Scientist: How does a nanobody grip a mostly helical surface where leucines and a phenylalanine lie among charged side chains? That is the problem posed by this site on the FAD assembly factor SdhE, from a Gammaproteobacteria bacterium.

The target is: MAGTGSAGAAAEAQAGSPGGAGLDPEGRRLLWRCRRGMKELDVLLERFAREHLALASSEQRRTFDRFLDLPDPLLADYLLGQVTPPEPELARLACRISGRLPGGMI

The starting nanobody is: QVQLVESGGGSVQAGGSLRLSCAASGKGVRLLVVGWFRQAPGKEREGVAALSLFWENPYYADSVKGRFTVSLDNAKNTVYLQMNSLKPEDTALYYCAAIVRPSTRLFSPGAYDYWGQGTQVTVSA

Structure prediction before any mutation:
Amino acid sequence: MAGTGSAGAAAEAQAGSPGGAGLDPEGRRLLWRCRRGMKELDVLLERFAREHLALASSEQRRTFDRFLDLPDPLLADYLLGQVTPPEPELARLACRISGRLPGGMI
Amino acid sequence: QVQLVESGGGSVQAGGSLRLSCAASGKGVRLLVVGWFRQAPGKEREGVAALSLFWENPYYADSVKGRFTVSLDNAKNTVYLQMNSLKPEDTALYYCAAIVRPSTRLFSPGAYDYWGQGTQVTVSA
Repeated sequence: MAGTGSAGAAAEAQAGSPGGAGLDPEGRRLLWRCRRGMKELDVLLERFAREHLALASSEQRRTFDRFLDLPDPLLADYLLGQVTPPEPELARLACRISGRLPGGMI
Repeated sequence: QVQLVESGGGSVQAGGSLRLSCAASGKGVRLLVVGWFRQAPGKEREGVAALSLFWENPYYADSVKGRFTVSLDNAKNTVYLQMNSLKPEDTALYYCAAIVRPSTRLFSPGAYDYWGQGTQVTVSA
């Protein structure tokens, strides 16, 4: 179901690139993929990547990578047009990236 | 600004359980991680558990793995620390803290932007 963070062992061991260090090479590749050439889409995807990729498990990164494989019109529908992806993992991700599902404000 | 308020501390015999709560309030700030720290008299503040709020990935110090569980109740803007099989060495002042900027140093106090006031946990033999 929701990841328990079992990949968190890797994050525990190397939770230590905080001090303003950027993403690792895979994270930078994913950030580059976020640049679709559409301003509203790029803002949402890049903000999400900068805020959350460092603590994603490998499985969660693979899910995001698959999400980025979608064509730009579908990404825009899912993130800007309030269309729900049929696959549950992608639906949850899209809702959180778009801000329709709370998870950043406490 | 963000305010964090811990509750649920108290006294319990060894082997018992307590659940701590960290209720968050505030406007215009997105919390990325909530962490639990503890400080016993004469010791340095140490990280105990943390939860990435977006992914809900939990992280634990080795000393508490299998005994403590961190979780989130989004509806109540509250993070819980369920502490089971408590030992006298768990006696400490427990703090919750939050990160609002990207960081992977989840057990370093210096990475945390906001702190609660602390709640005392006392475990008697």

Colleague: The structures and outcomes here all come from computation, with no assay behind them. Numbering runs sequentially along each chain, not by an antibody scheme. Each mutant is compared with its parent, the best design so far.

Scientist: What is the expected effect of L32T+E56Q?

Colleague: It is expected to diminish binding. In the binder's CDR2, Glu56 forms a salt bridge with target Arg96, which neutral Gln56 only grazes. CDR1 position 32 has little contact either way, so the lost charge is the likelier cause.

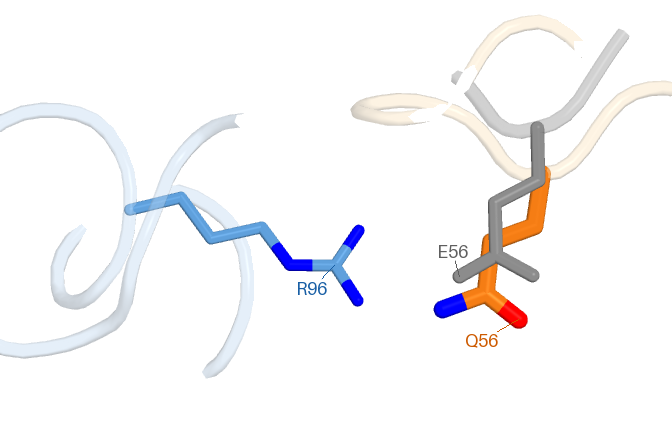
E56Q beside target Arg96, with the old side chain gray, the new one orange and the target blue. Each close-up shows one of several predicted models, with close polar atoms joined by dashes; the text goes by what most predictions agree on, which may be fewer bonds.

Scientist: Would L31W+N57K loosen the hold?

Colleague: No, the predicted hold is about the same, and the parent stays. In CDR1, Trp31 keeps leucine's contact with target Ile106 and adds Met105. In CDR2, Lys57 loses asparagine's hydrogen bonds to target Gln60 and the Leu55 backbone. Gain and loss may cancel.

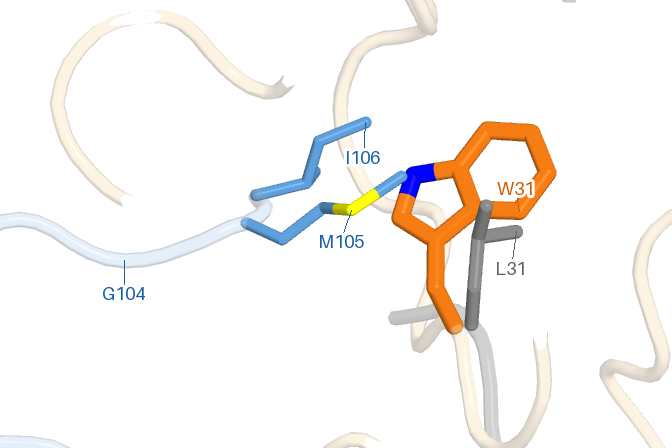
L31W with target Gly104, Met105 and Ile106.

Scientist: What happens to binding with P102Y+R105F?

Colleague: It likely goes down. In CDR3, Pro102 rests against target Glu51, whereas Tyr102 meets Ala54 in a shifted pose. Binder Phe105 gains contact with target residues 13 to 15, apparently without compensating.

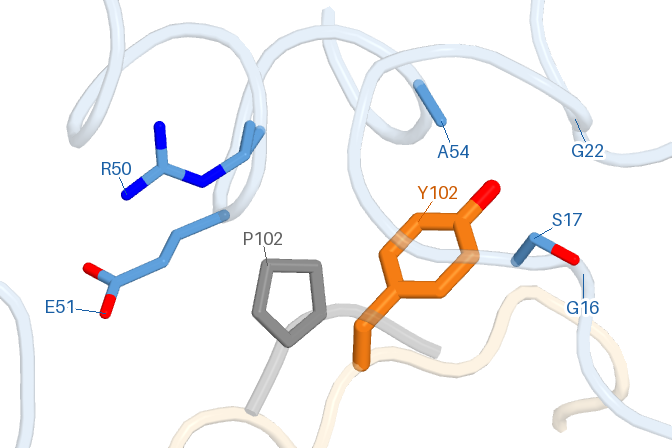
P102Y with target Arg50, Glu51 and Ala54.

Scientist: Does E56M+L106F strengthen, weaken or preserve binding?

Colleague: It weakens it, by this prediction. CDR3 residue 106 lies against target Leu55 as either side chain, but Met56 gives up the salt bridge to target Arg96, again suggesting that the charge helps this parent.

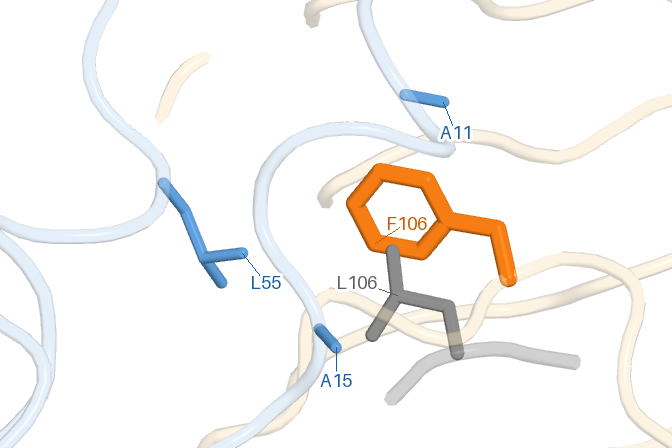
L106F with target Ala11, Ala15 and Leu55.

Scientist: Does L31E+P58T hold the target more firmly than the parent does?

Colleague: Yes, more firmly as modelled, so this becomes the parent. Binder residue 31 moves from target Ile106 to His52, near the like-charged Glu51, while residue 58 has no stable contact before or after. In the shifted pose, binder Trp55 gains contact with target Arg96 and a backbone hydrogen bond to Gln60, so the benefit may be indirect.

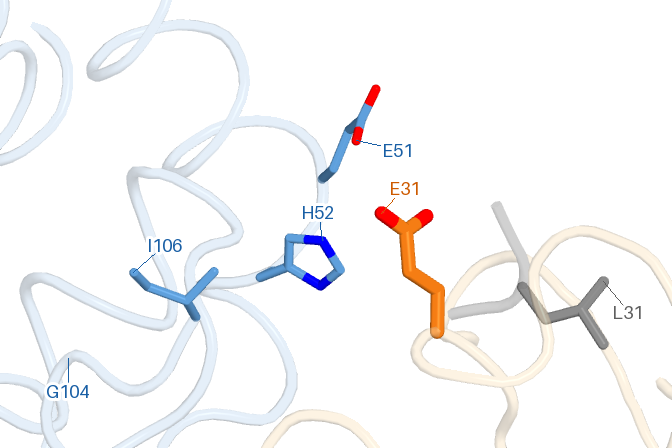
L31E with target Glu51, His52 and Ile106.

Scientist: What should I expect from F54Y+N57H?

Colleague: Greatly diminished binding is expected. Both CDR2 positions keep their contacts, and Tyr54 even adds a hydrogen bond to the target's Arg96 backbone. The pose moves and binder Trp55 loses its bond to target Gln60, but the contacts hardly explain so large a drop.

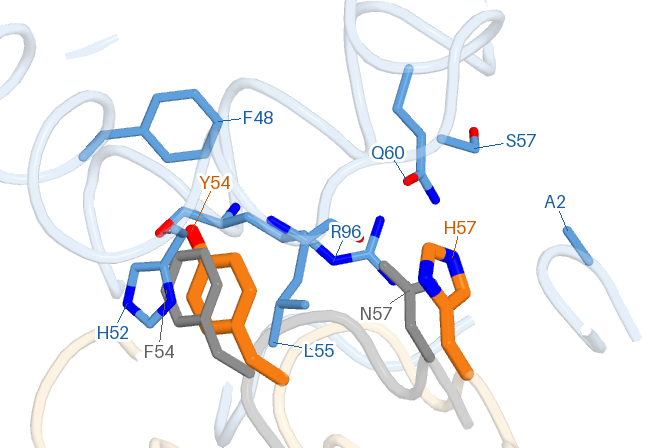
F54Y+N57H with target Phe48, His52, Leu55, Gln60 and Arg96.

Scientist: Would V33T+S52D loosen the hold?

Colleague: Yes, the predicted hold loosens greatly. Binder residue 33 only brushes target Leu55 either way. In CDR2, Ser52 has no lasting contact, but Asp52 presses against that leucine, and binder Leu106 loses it. A charge against a hydrophobic side chain is plausibly costly.

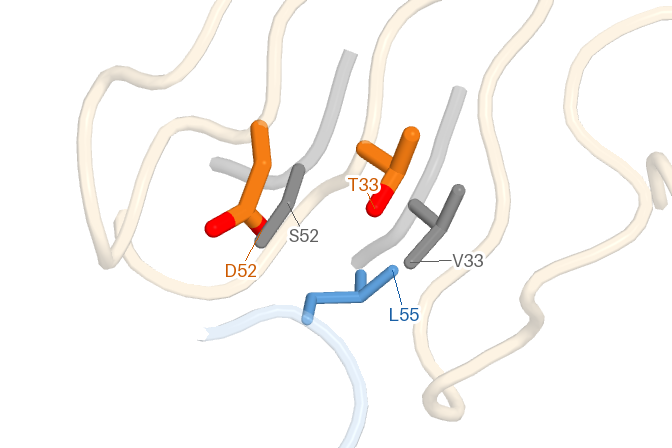
V33T+S52D with target Leu55.

Scientist: What happens with F54L?

Colleague: Predicted binding goes up, and this replacement is carried forward. Like phenylalanine, binder Leu54 nestles against target Phe48, His52 and Arg96. The smaller side chain may let the nanobody settle better: its Glu31 now forms a salt bridge with target Arg47, and its Phe107 reaches target Ala7.

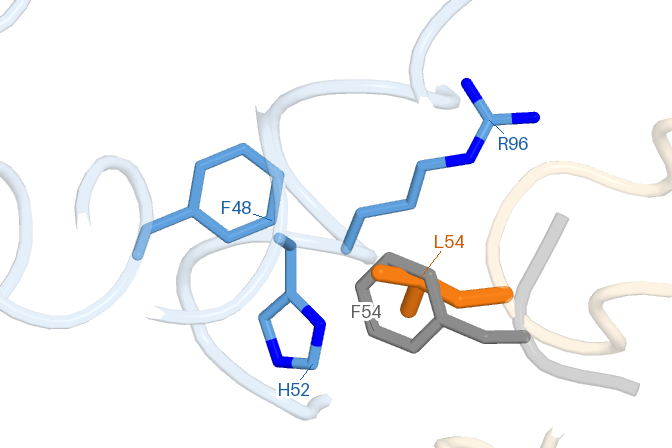
F54L with target Phe48, His52 and Arg96.

Scientist: What is your estimate for L53M?

Colleague: Computed binding is preserved, and the parent stays. The pose shifts, but neither side chain at this CDR2 position steadily touches the target.

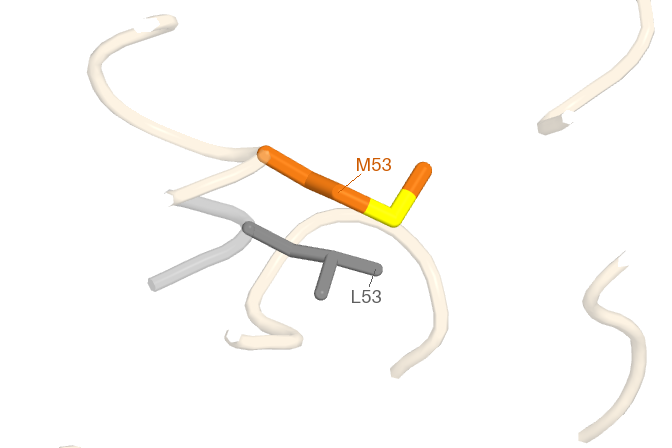
L53M, with no target residue close enough to draw.

Scientist: Does N57Q leave the target bound more firmly?

Colleague: No, less firmly in the prediction. Binder Asn57 hydrogen-bonds to target Gln60 and the Leu55 backbone, while Gln57 merely leans on Gln60. One extra methylene probably puts the same amide out of register.

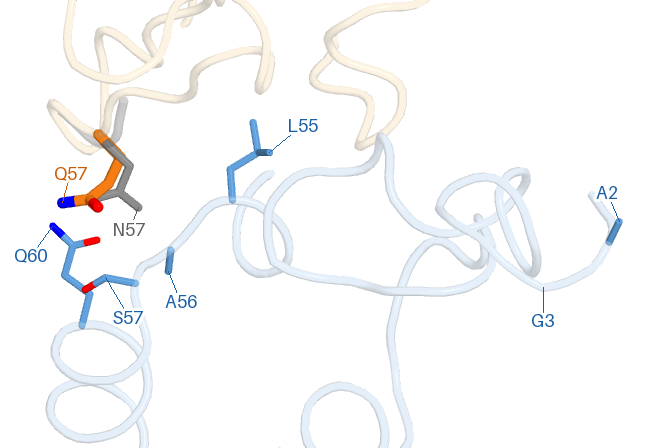
N57Q with target Leu55, Ala56, Ser57 and Gln60.

Scientist: What effect is expected from T58L+P102K?

Colleague: It is expected to diminish binding. Binder Lys102 touches target Glu51, as proline does, without forming a salt bridge. Leu58 loses threonine's faint contact with the target's N-terminal stretch, and the bridge from binder Glu31 to target Arg47 disappears. Either replacement could be responsible.

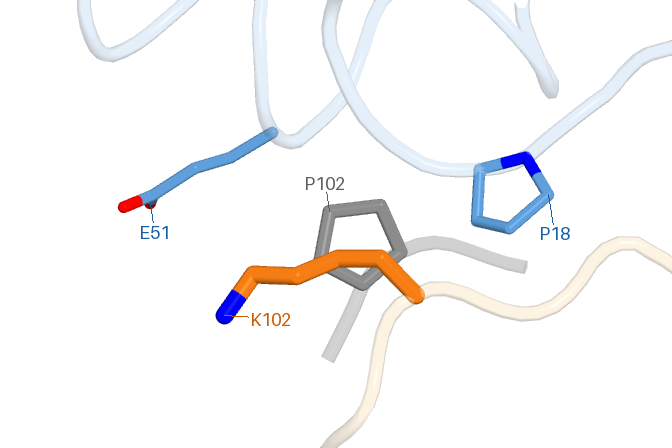
P102K with target Pro18 and Glu51.

Scientist: Would the reversion E31L loosen the hold?

Colleague: No, the modelled hold is about the same, so the parent keeps Glu31. Leucine trades target Arg47 and His52 for hydrophobic contact with Met105 and Ile106. Glutamate therefore seems dispensable in this parent.

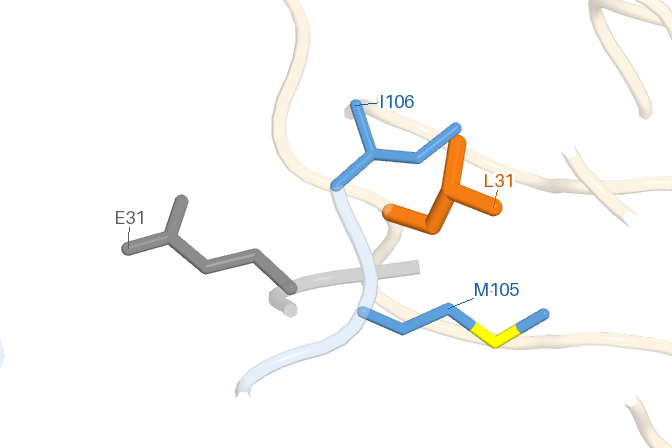
E31L with target Met105 and Ile106, the old binder laid onto the new pose.

Scientist: What happens to binding with P102L+F107L?

Colleague: It likely goes down. Binder Leu102 only skims target Glu51, where proline sits snugly, and Leu107 loses phenylalanine's contact with target Ala7. Proline's rigidity may help shape CDR3, though this pair cannot establish that.

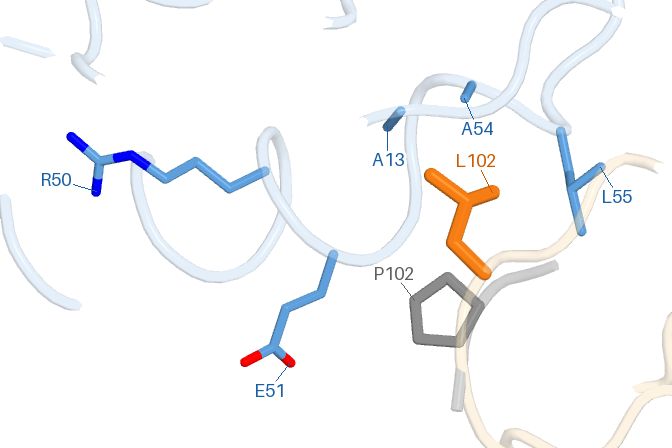
P102L with target Arg50, Glu51 and Ala54, the old binder laid onto the new pose.

Scientist: Does E31Y+W55P strengthen, weaken or preserve binding?

Colleague: It weakens it greatly, by this prediction, and the mutant cannot be placed reliably. The parent's Trp55 touches target Phe48, His52, Leu55, Ala56, Gln60, Leu93 and Arg96, and hydrogen-bonds to the His52 backbone. Proline has neither that bulk nor a hydrogen-bond donor, making it the likelier culprit.

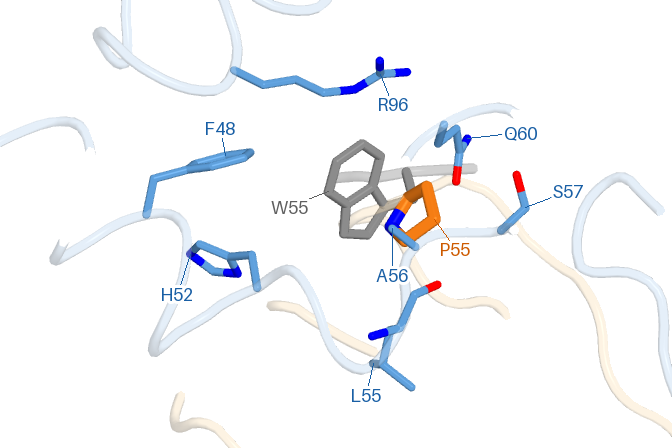
W55P laid onto the parent's pose, with target Phe48, His52, Leu55, Gln60 and Arg96.

Scientist: Does G28N+L32Y bind more firmly than the parent?

Colleague: Yes, more firmly as computed, and both replacements are kept. Neither CDR1 position has a stable target contact before or after. The pose shifts and binder Thr104 gains target Leu55, but the contacts otherwise leave the improvement unexplained.

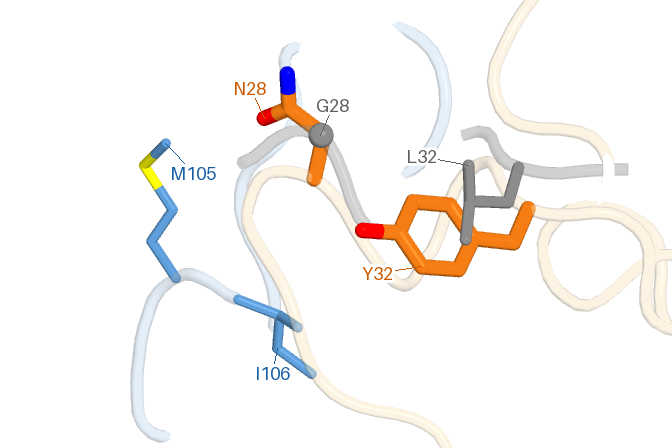
G28N+L32Y with target Met105 and Ile106.

Scientist: What is the expected effect of S103V+L106W?

Colleague: Binding is expected to diminish sharply. In the parent's CDR3, Leu106 fits against target Glu12 and Leu55, and Ser103 grazes that leucine. Tryptophan may be too bulky here, but with no trustworthy pose for the mutant, that is a guess.

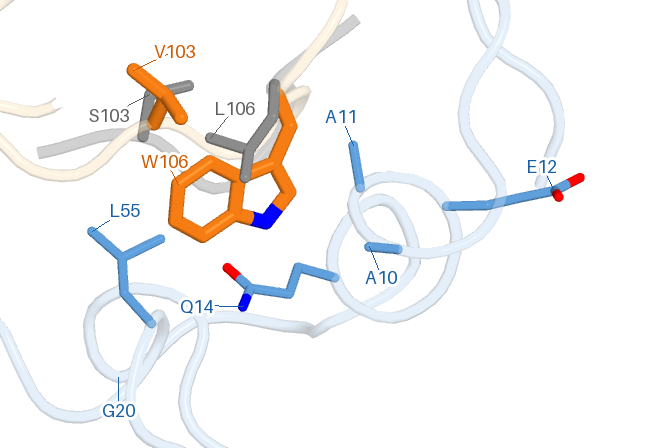
S103V+L106W with target Glu12 and Leu55.

Scientist: Would L54Y+P102S loosen the hold?

Colleague: Yes, the predicted hold loosens. Binder Tyr54 keeps leucine's contacts and adds a hydrogen bond to the target's Arg96 backbone, while Ser102 scarcely reaches target Glu51. Tyr54 and the loss of Pro102 each appear in other weakened mutants, so neither can take sole blame.

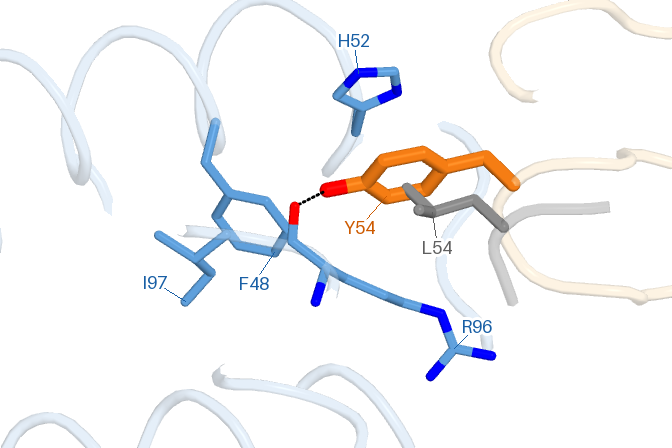
L54Y with target Phe48, His52, Arg96 and Ile97.

Scientist: Which design comes out best?

Colleague: The one carrying G28N+L31E+L32Y+F54L+P58T, which is predicted to bind far better than the start, with a confidently modelled interface.

Its sequence is: QVQLVESGGGSVQAGGSLRLSCAASGKNVREYVVGWFRQAPGKEREGVAALSLLWENTYYADSVKGRFTVSLDNAKNTVYLQMNSLKPEDTALYYCAAIVRPSTRLFSPGAYDYWGQGTQVTVSA

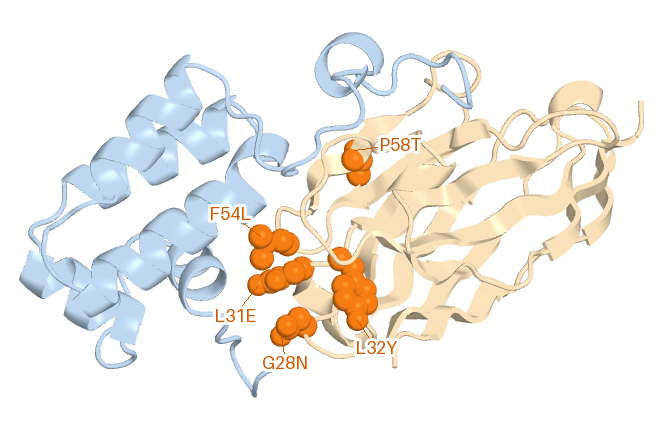
The final complex, with the target pale blue, the binder pale orange and side chains that differ from the start as orange spheres.

Scientist: So what does this target want from a binder?

Colleague: The predictions favor a hydrophobic CDR2 anchor, Leu54 and Trp55, against target Phe48, His52 and Arg96. Beside it, binder Asn57 supplies a short amide for target Gln60 and the Leu55 backbone. Single replacements support leucine over phenylalanine at 54 and asparagine over glutamine at 57. They also show that position 31 accepts glutamate or leucine, and 53 leucine or methionine.

Paired replacements give less certain support to keeping binder Glu56 acidic, Pro102 against target Glu51, and Leu106 against target Leu55. They argue against aspartate at binder position 52, tyrosine at 54, proline at 55 and tryptophan at 106. Overall, the predictions favor side chains that fit over those that simply add contacts.